The binder covers a patch on the protein component of bacterial ribonuclease P where aromatic side chains from a helix and neighboring strands lie beside lysine-rich loops.

Target sequence: MMNLNQEESDFSFPSRRHRIRKHRDFQAFFKSEGALSTGVVNTSFGWIRFRKNDLGYLRIAVSVSKKVSKKSTVRNRLKRVCSELLRLKKNDLKGYDIWVFIKFHTENVREELESAISKIYSM

Starting binder: QREEEIDKAIEEAFDNVDGFDVIEDKYFPDGEDDFDAIMDALPAGKPTETVKKEMKKAILKKLKQ

Folding the sequences together gives this model.
Amino acid sequence: MMNLNQEESDFSFPSRRHRIRKHRDFQAFFKSEGALSTGVVNTSFGWIRFRKNDLGYLRIAVSVSKKVSKKSTVRNRLKRVCSELLRLKKNDLKGYDIWVFIKFHTENVREELESAISKIYSM
Amino acid sequence: QREEEIDKAIEEAFDNVDGFDVIEDKYFPDGEDDFDAIMDALPAGKPTETVKKEMKKAILKKLKQ
């Protein structure tokens, strides 16, 4: 089991606000209006889907395919790493909901995320 | 019976990001191309109800193997 006593990931209220958790927030990616106002960036590891929100801050969801690893601990670590990389850019991404799907292992995840972030907020 | 259970799981997946993990764990436990193809349909702009039907078809195909 992963170490659960990490300060930045220790379930602080601001960290929980940066997650896409609620039913209606996630469904916004699939509604007609949301589909027209959402965008996608394709990467070598998968894709990043994004949409503007009315909150003024970044919210994140990360999904990792079992083709990356059958071990949930490995997939959860990758979700955490990806979320941390996105949070480093929270000022550039404020007002966006971001959903990442990772289906291939790559060494260049950080560089690809940074490139995708530039495409997202230039909209 | 089993189709009702599948329908509920699919509806829950579109309500909660963790629901896609649940679908994968239950029906595609070995990390399969068919699941990833369904996930790839989400950014492709297909209507949501079409993607739900494709997901159900993939699940039923997997269960018949």
């Amino acid at each position: 089991m992963m170490n659960l006593n990490q300060e930045e990931s220790d379930f602080s209220f601001p960290s929980r606000r940066h997650r896409i958790r609620k039913h209606r927030d996630f469904q916004a990616f699939f509604k007609s209006e949301g589909a027209l106002s959402t965008g996608v960036v394709n990467t070598s590891f998968g894709w990043i889907r994004f949409r503007k929100n009315d909150l003024g801050y970044l919210r994140i969801a990360v999904s990792v395919s079992k083709k990356v690893s059958k071990k949930s601990t490995v997939r959860n670590r990758l979700k955490r790493v990806c979320s941390e990389l996105l949070r480093l850019k929270k000022n550039d991404l404020k007002g966006y909901d971001i959903w990442v799907f990772i289906k291939f292992h790559t060494e260049n995840v950080r560089e690809e995320l940074e490139s995708a972030i530039s495409k997202i907020y230039s909209m | 019976q089993r189709e009702e259970e599948i329908d509920k799981a699919i509806e829950e997946a579109f309500d909660n990001v963790d629901g896609f993990d649940v679908i994968e764990d239950k029906y595609f436990p070995d990390g399969e191309d068919d699941f990833d193809a369904i996930m790839d349909a989400l950014p492709a702009g297909k209507p949501t109800e079409t993607v739900k039907k494709e997901m159900k078809k993939a699940i039923l195909k997997k269960l018949k193997q």

All structures and binding effects here come from computer prediction, not from laboratory tests. Each design mutates the parent, the best binder so far.

## Design 1

Q: Is p.Asp15Ser with p.Leu42Lys a predicted upgrade over the parent?

A: No, it's a large downgrade, with no reliable binding pose. In the parent, Asp15 hydrogen-bonds to target Gln27 and Leu42 rests against target Trp99. Lysine probably suits that aromatic patch poorly, but either mutation could be responsible.

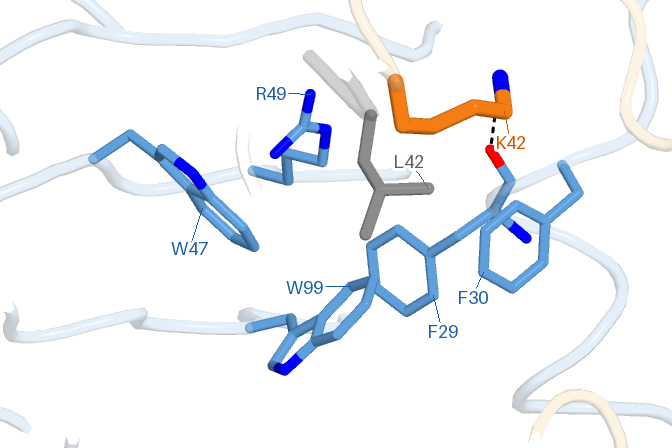
p.Leu42Lys near target Phe30, Arg49 and Trp99, with the old side chain gray, the new one orange and target residues blue. Here and below, any dashes link polar atoms that lie close in one sampled model; the description keeps to bonds found in a majority of the models.

## Design 2

Q: Which way does predicted affinity move with p.Glu32Thr and p.Pro43Leu?

A: Sharply downward, and the binder cannot be placed confidently. The parent's loop residue Glu32 only grazes target Lys67, while Pro43 sits against target Val40 and Trp47. Leucine may crowd that spot, though the effects are not separated.

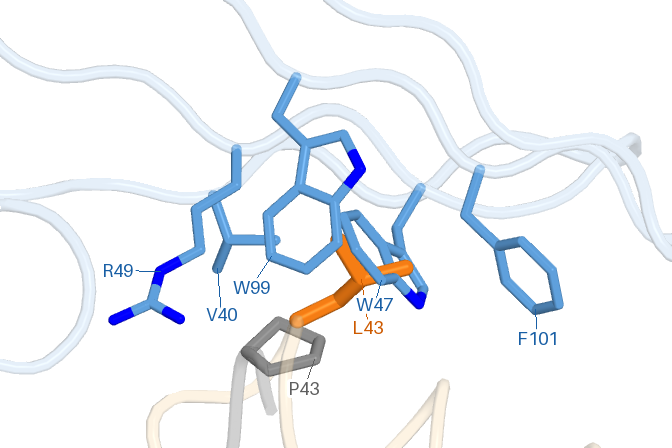
p.Pro43Leu overlaid on the parent's pose, near target Val40 and Trp47.

## Design 3

Q: Is the p.Glu32Lys variant predicted to outperform the parent?

A: No, it underperforms. Lys32 makes no lasting target contact, and nearby Asp30 loses its salt bridge to target Lys70. A positive charge is plausibly unwelcome facing these lysines.

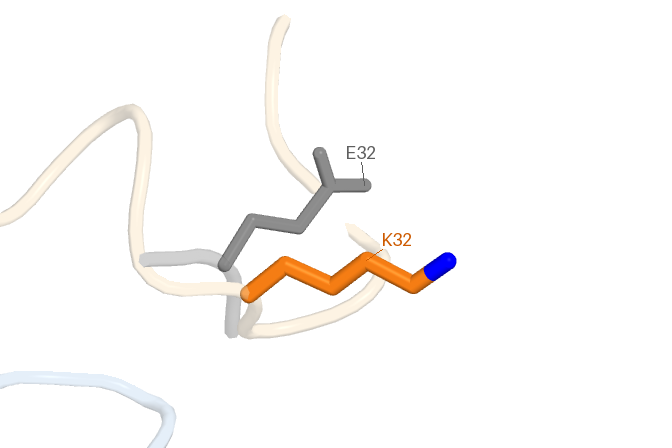
p.Glu32Lys, with no target residue close enough to draw.

## Design 4

Q: Is p.Asp25Glu an upgrade in predicted binding?

A: No, it's a sideways move, so Asp25 stays. Both acids, in the binder's second helix, form salt bridges with target Lys66 and Arg75. These flexible partners apparently accommodate either length.

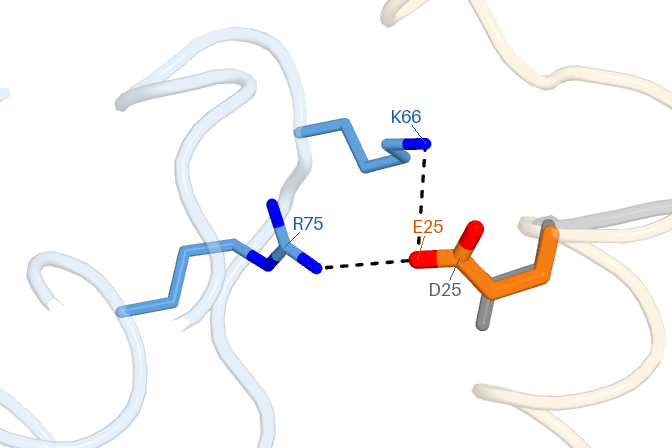
p.Asp25Glu beside target Lys66 and Arg75.

## Design 5

Q: Where do p.Phe14Tyr and p.Asp33Glu take the modelled affinity?

A: Downward. Tyr14 lies against target Phe30 as phenylalanine did, but Glu33 loses the salt bridge Asp33 made with target Lys67. The longer acid may fit poorly, although the tyrosine could also contribute.

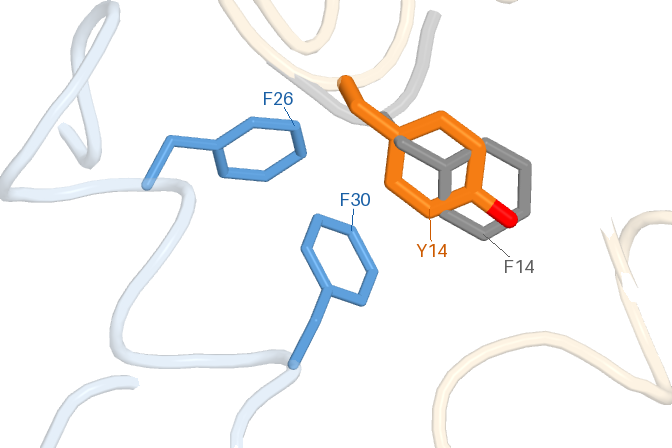
p.Phe14Tyr beside target Phe26 and Phe30.

## Design 6

Q: Should p.Pro29Leu outperform the parent, according to the prediction?

A: No, it underperforms badly, leaving no dependable pose. Pro29 only brushes target Lys66, so contacts explain little. Its rigid ring may shape the binder's acidic loop.

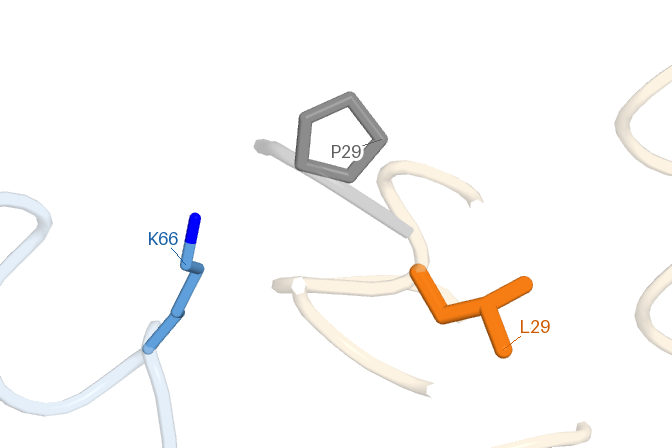
p.Pro29Leu superimposed on the parent's pose, near target Lys66.

## Design 7

Q: Does p.Arg2Ser with p.Glu24Gln count as a predicted upgrade?

A: Yes, it's an upgrade, and this design becomes the parent. Neither residue at position 2 holds a target contact. Gln24 keeps glutamate's packing on target Ser65 and Lys66 and its hydrogen bond to the Lys66 backbone, and adds one to the Val64 backbone. An amide can donate hydrogen bonds as well as accept them, which may explain the gain, but neither mutation is tried alone. Elsewhere, binder Phe35 and Asp36 settle against target Phe101.

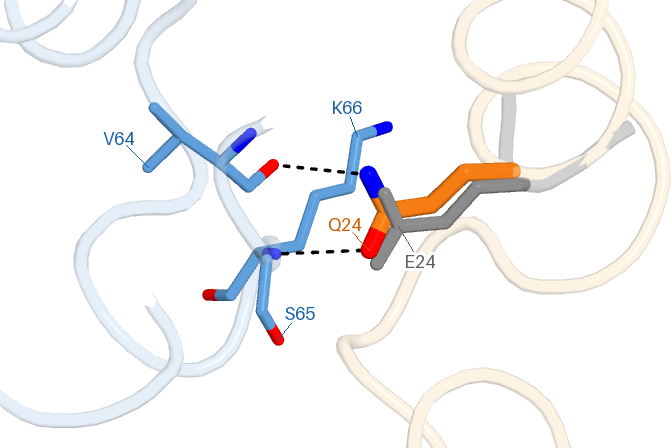
p.Glu24Gln beside target Val64, Ser65 and Lys66.

## Design 8

Q: In which direction does p.Gly45Met shift the computed affinity?

A: Steeply downward, with no trustworthy pose. Gly45 has no persistent target contact to lose. This binder loop may need a backbone shape that glycine adopts easily, or may lack room for methionine.

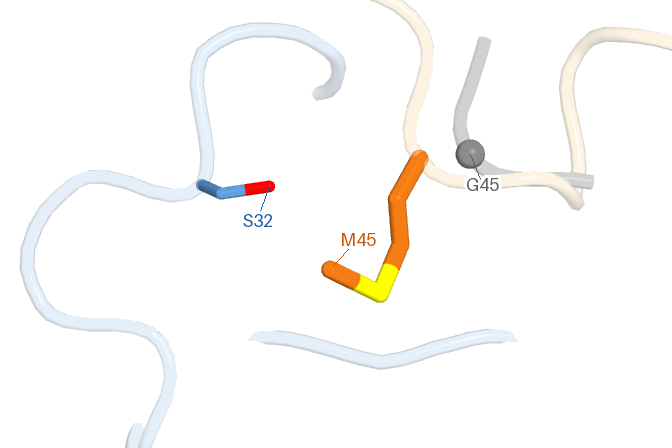
p.Gly45Met near target Ser32.

## Design 9

Q: Is the variant with p.Phe35Leu and p.Leu42Glu expected to outperform the parent?

A: No, it falls far short and finds no convincing pose. In the parent's third helix, Phe35 meets target Phe101, and Leu42 meets target Phe30 and Trp99. Losing a ring and putting a charge among aromatics could each be costly.

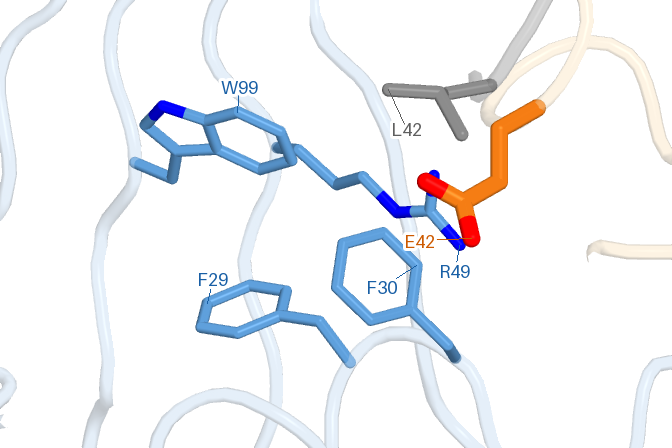
p.Leu42Glu overlaid on the parent's pose, near target Phe30, Arg49 and Trp99.

## Design 10

Q: Is p.Phe20Leu predicted to be an upgrade?

A: No, it's a downgrade. Phe20, in the second helix, nestles among target Phe26, Phe30 and Trp99. Leu20 no longer reaches Phe30, and binder Val17 loses touch with Trp99. The smaller side chain seems to underfill this aromatic cluster.

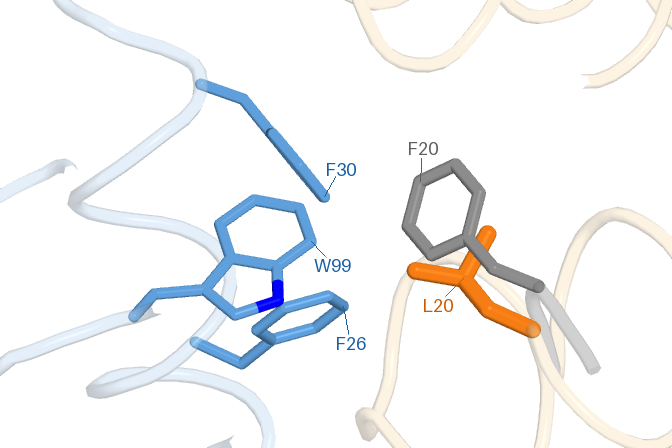
p.Phe20Leu among target Phe26, Phe30 and Trp99.

## Design 11

Q: Which way does predicted affinity go with p.Asp30Ser and p.Glu32Tyr?

A: Downward. Tyr32 leans on target Lys67, which Glu32 only skimmed, but Ser30 gives up aspartate's salt bridge to target Lys70. Together the mutations remove negative charge facing a basic surface, a likely cost that the new packing does not repay.

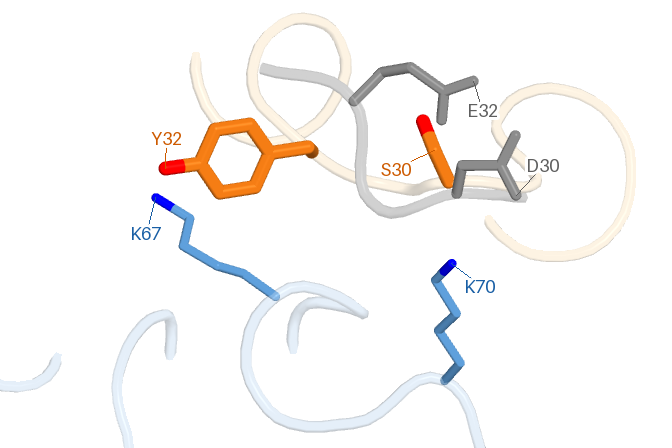
p.Glu32Tyr and p.Asp30Ser near target Lys67 and Lys70.

## Design 12

Q: Does the p.Asp36Asn variant outperform the parent in modelled binding?

A: No, they perform alike, and Asp36 is kept. Asn36 preserves the hydrogen bond to target Ser65 and the packing on Phe101, though not on Lys103. Charge appears dispensable at this third-helix position.

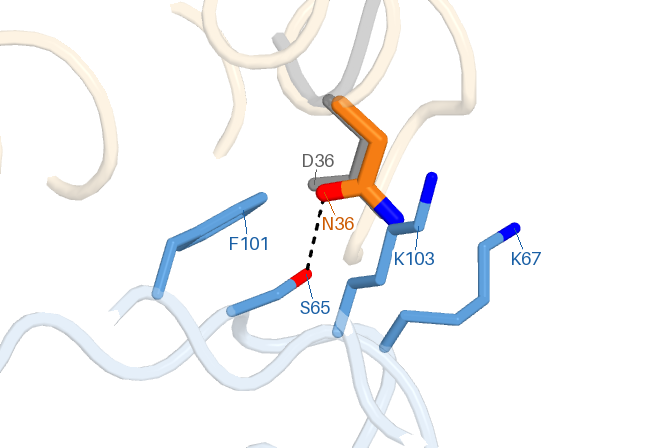
p.Asp36Asn near target Ser65, Lys67, Phe101 and Lys103.

## Design 13

Q: Is p.Asp36Glu an upgrade in expected affinity?

A: No, it's a downgrade. Glu36 retains aspartate's contacts with target Ser65, Phe101 and Lys103, and adds packing on Ser65 and Lys67, so lost contacts are not the explanation. Since asparagine is tolerated, the extra length is the likelier problem.

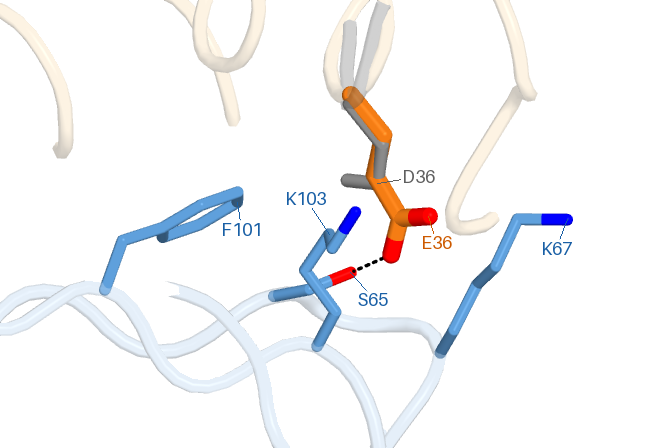
p.Asp36Glu near target Ser65, Lys67, Phe101 and Lys103.

## Design 14

Q: Where does predicted affinity head with p.Met39Ile?

A: Far downward. The parent's Met39 spans target Trp47, Trp99 and Phe101. Ile39 misses Trp47, and binder Phe35 comes away from Phe101. A shorter, branched side chain probably cannot follow these rings as flexible methionine does.

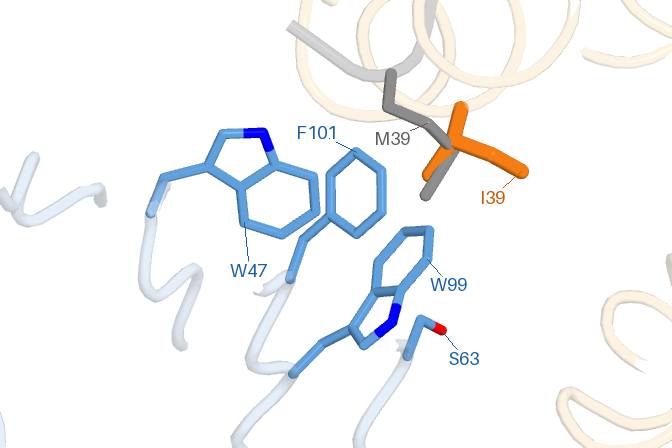
p.Met39Ile beside target Trp47, Trp99 and Phe101.

## Design 15

Q: Is the variant with p.Phe20Pro and p.Leu42Tyr predicted to outperform the parent?

A: No, it underperforms heavily, with no credible pose. Both original residues press against target Phe30 and Trp99. Proline removes the aromatic ring and may break the second helix, while tyrosine may be too bulky. Their shares of the loss are unknown.

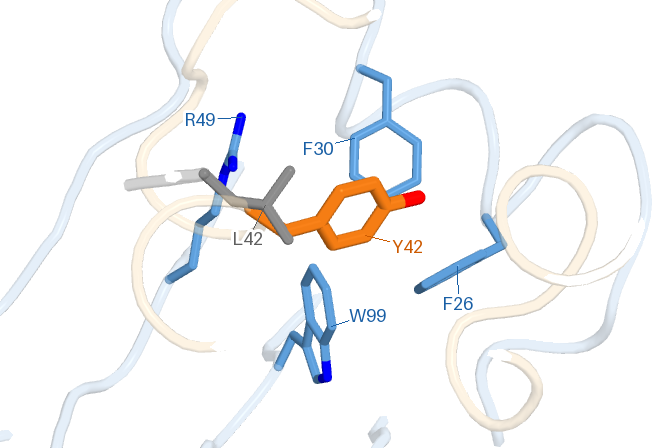
p.Leu42Tyr laid onto the parent's pose, near target Phe26, Phe30, Arg49 and Trp99.

## Design 16

Q: Is p.Pro43Gly a predicted upgrade over the parent?

A: Yes, it's an upgrade, and it is carried forward. Gly43 only lightly touches target Val40 and Trp47, where proline packed, yet the backbone of binder Met39 regains a hydrogen bond to Trp47 that was lost in design 7. Removing the ring may let the third helix seat better, consistent with possible crowding by leucine in design 2.

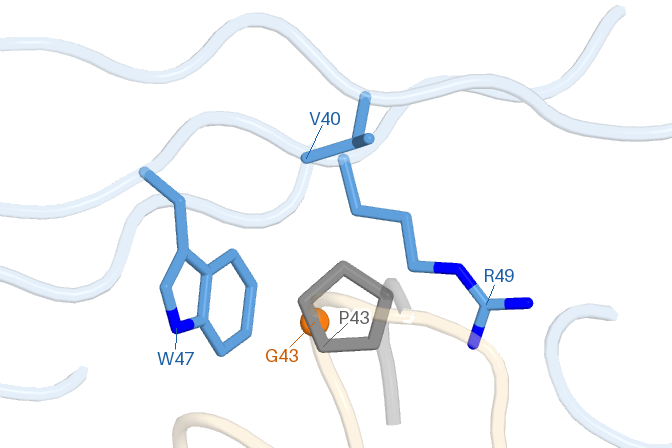
p.Pro43Gly near target Val40, Trp47 and Arg49.

## What this target wants

The best design carries p.Arg2Ser, p.Glu24Gln and p.Pro43Gly. It has a confidently modelled interface and is predicted to bind far better than the starting binder.

Final binder: QSEEEIDKAIEEAFDNVDGFDVIQDKYFPDGEDDFDAIMDALGAGKPTETVKKEMKKAILKKLKQ

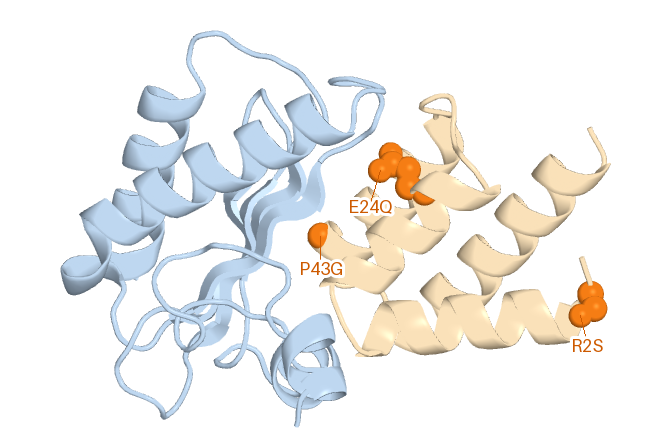
The final complex, with the target pale blue, the binder pale orange and side chains that differ from the start as orange spheres.

The predictions favor a hydrophobic center on the target's aromatic rings, built from binder Phe14, Val17, Phe20, Phe35, Met39 and Leu42. The evidence is clearest for an aromatic ring at 20 and a long, unbranched side chain at 39.

Around that center, they favor acids facing basic residues: binder Asp21 with target Lys79, Asp25 with Lys66 and Arg75, Asp30 with Lys70, Asp33 with Lys67, and Asp40 with Lys103. Binder position 25 accepts either acid, 36 prefers a short polar side chain, and glutamine appears to suit the target backbone opposite 24. Glycine is favored at 43 and 45, and proline at 29.

The predictions argue against lysine at binder position 32, glutamate at 36, and leucine at 20 or isoleucine at 39. Charged or bulkier replacements for Leu42 also look risky, though each is tried only alongside another mutation.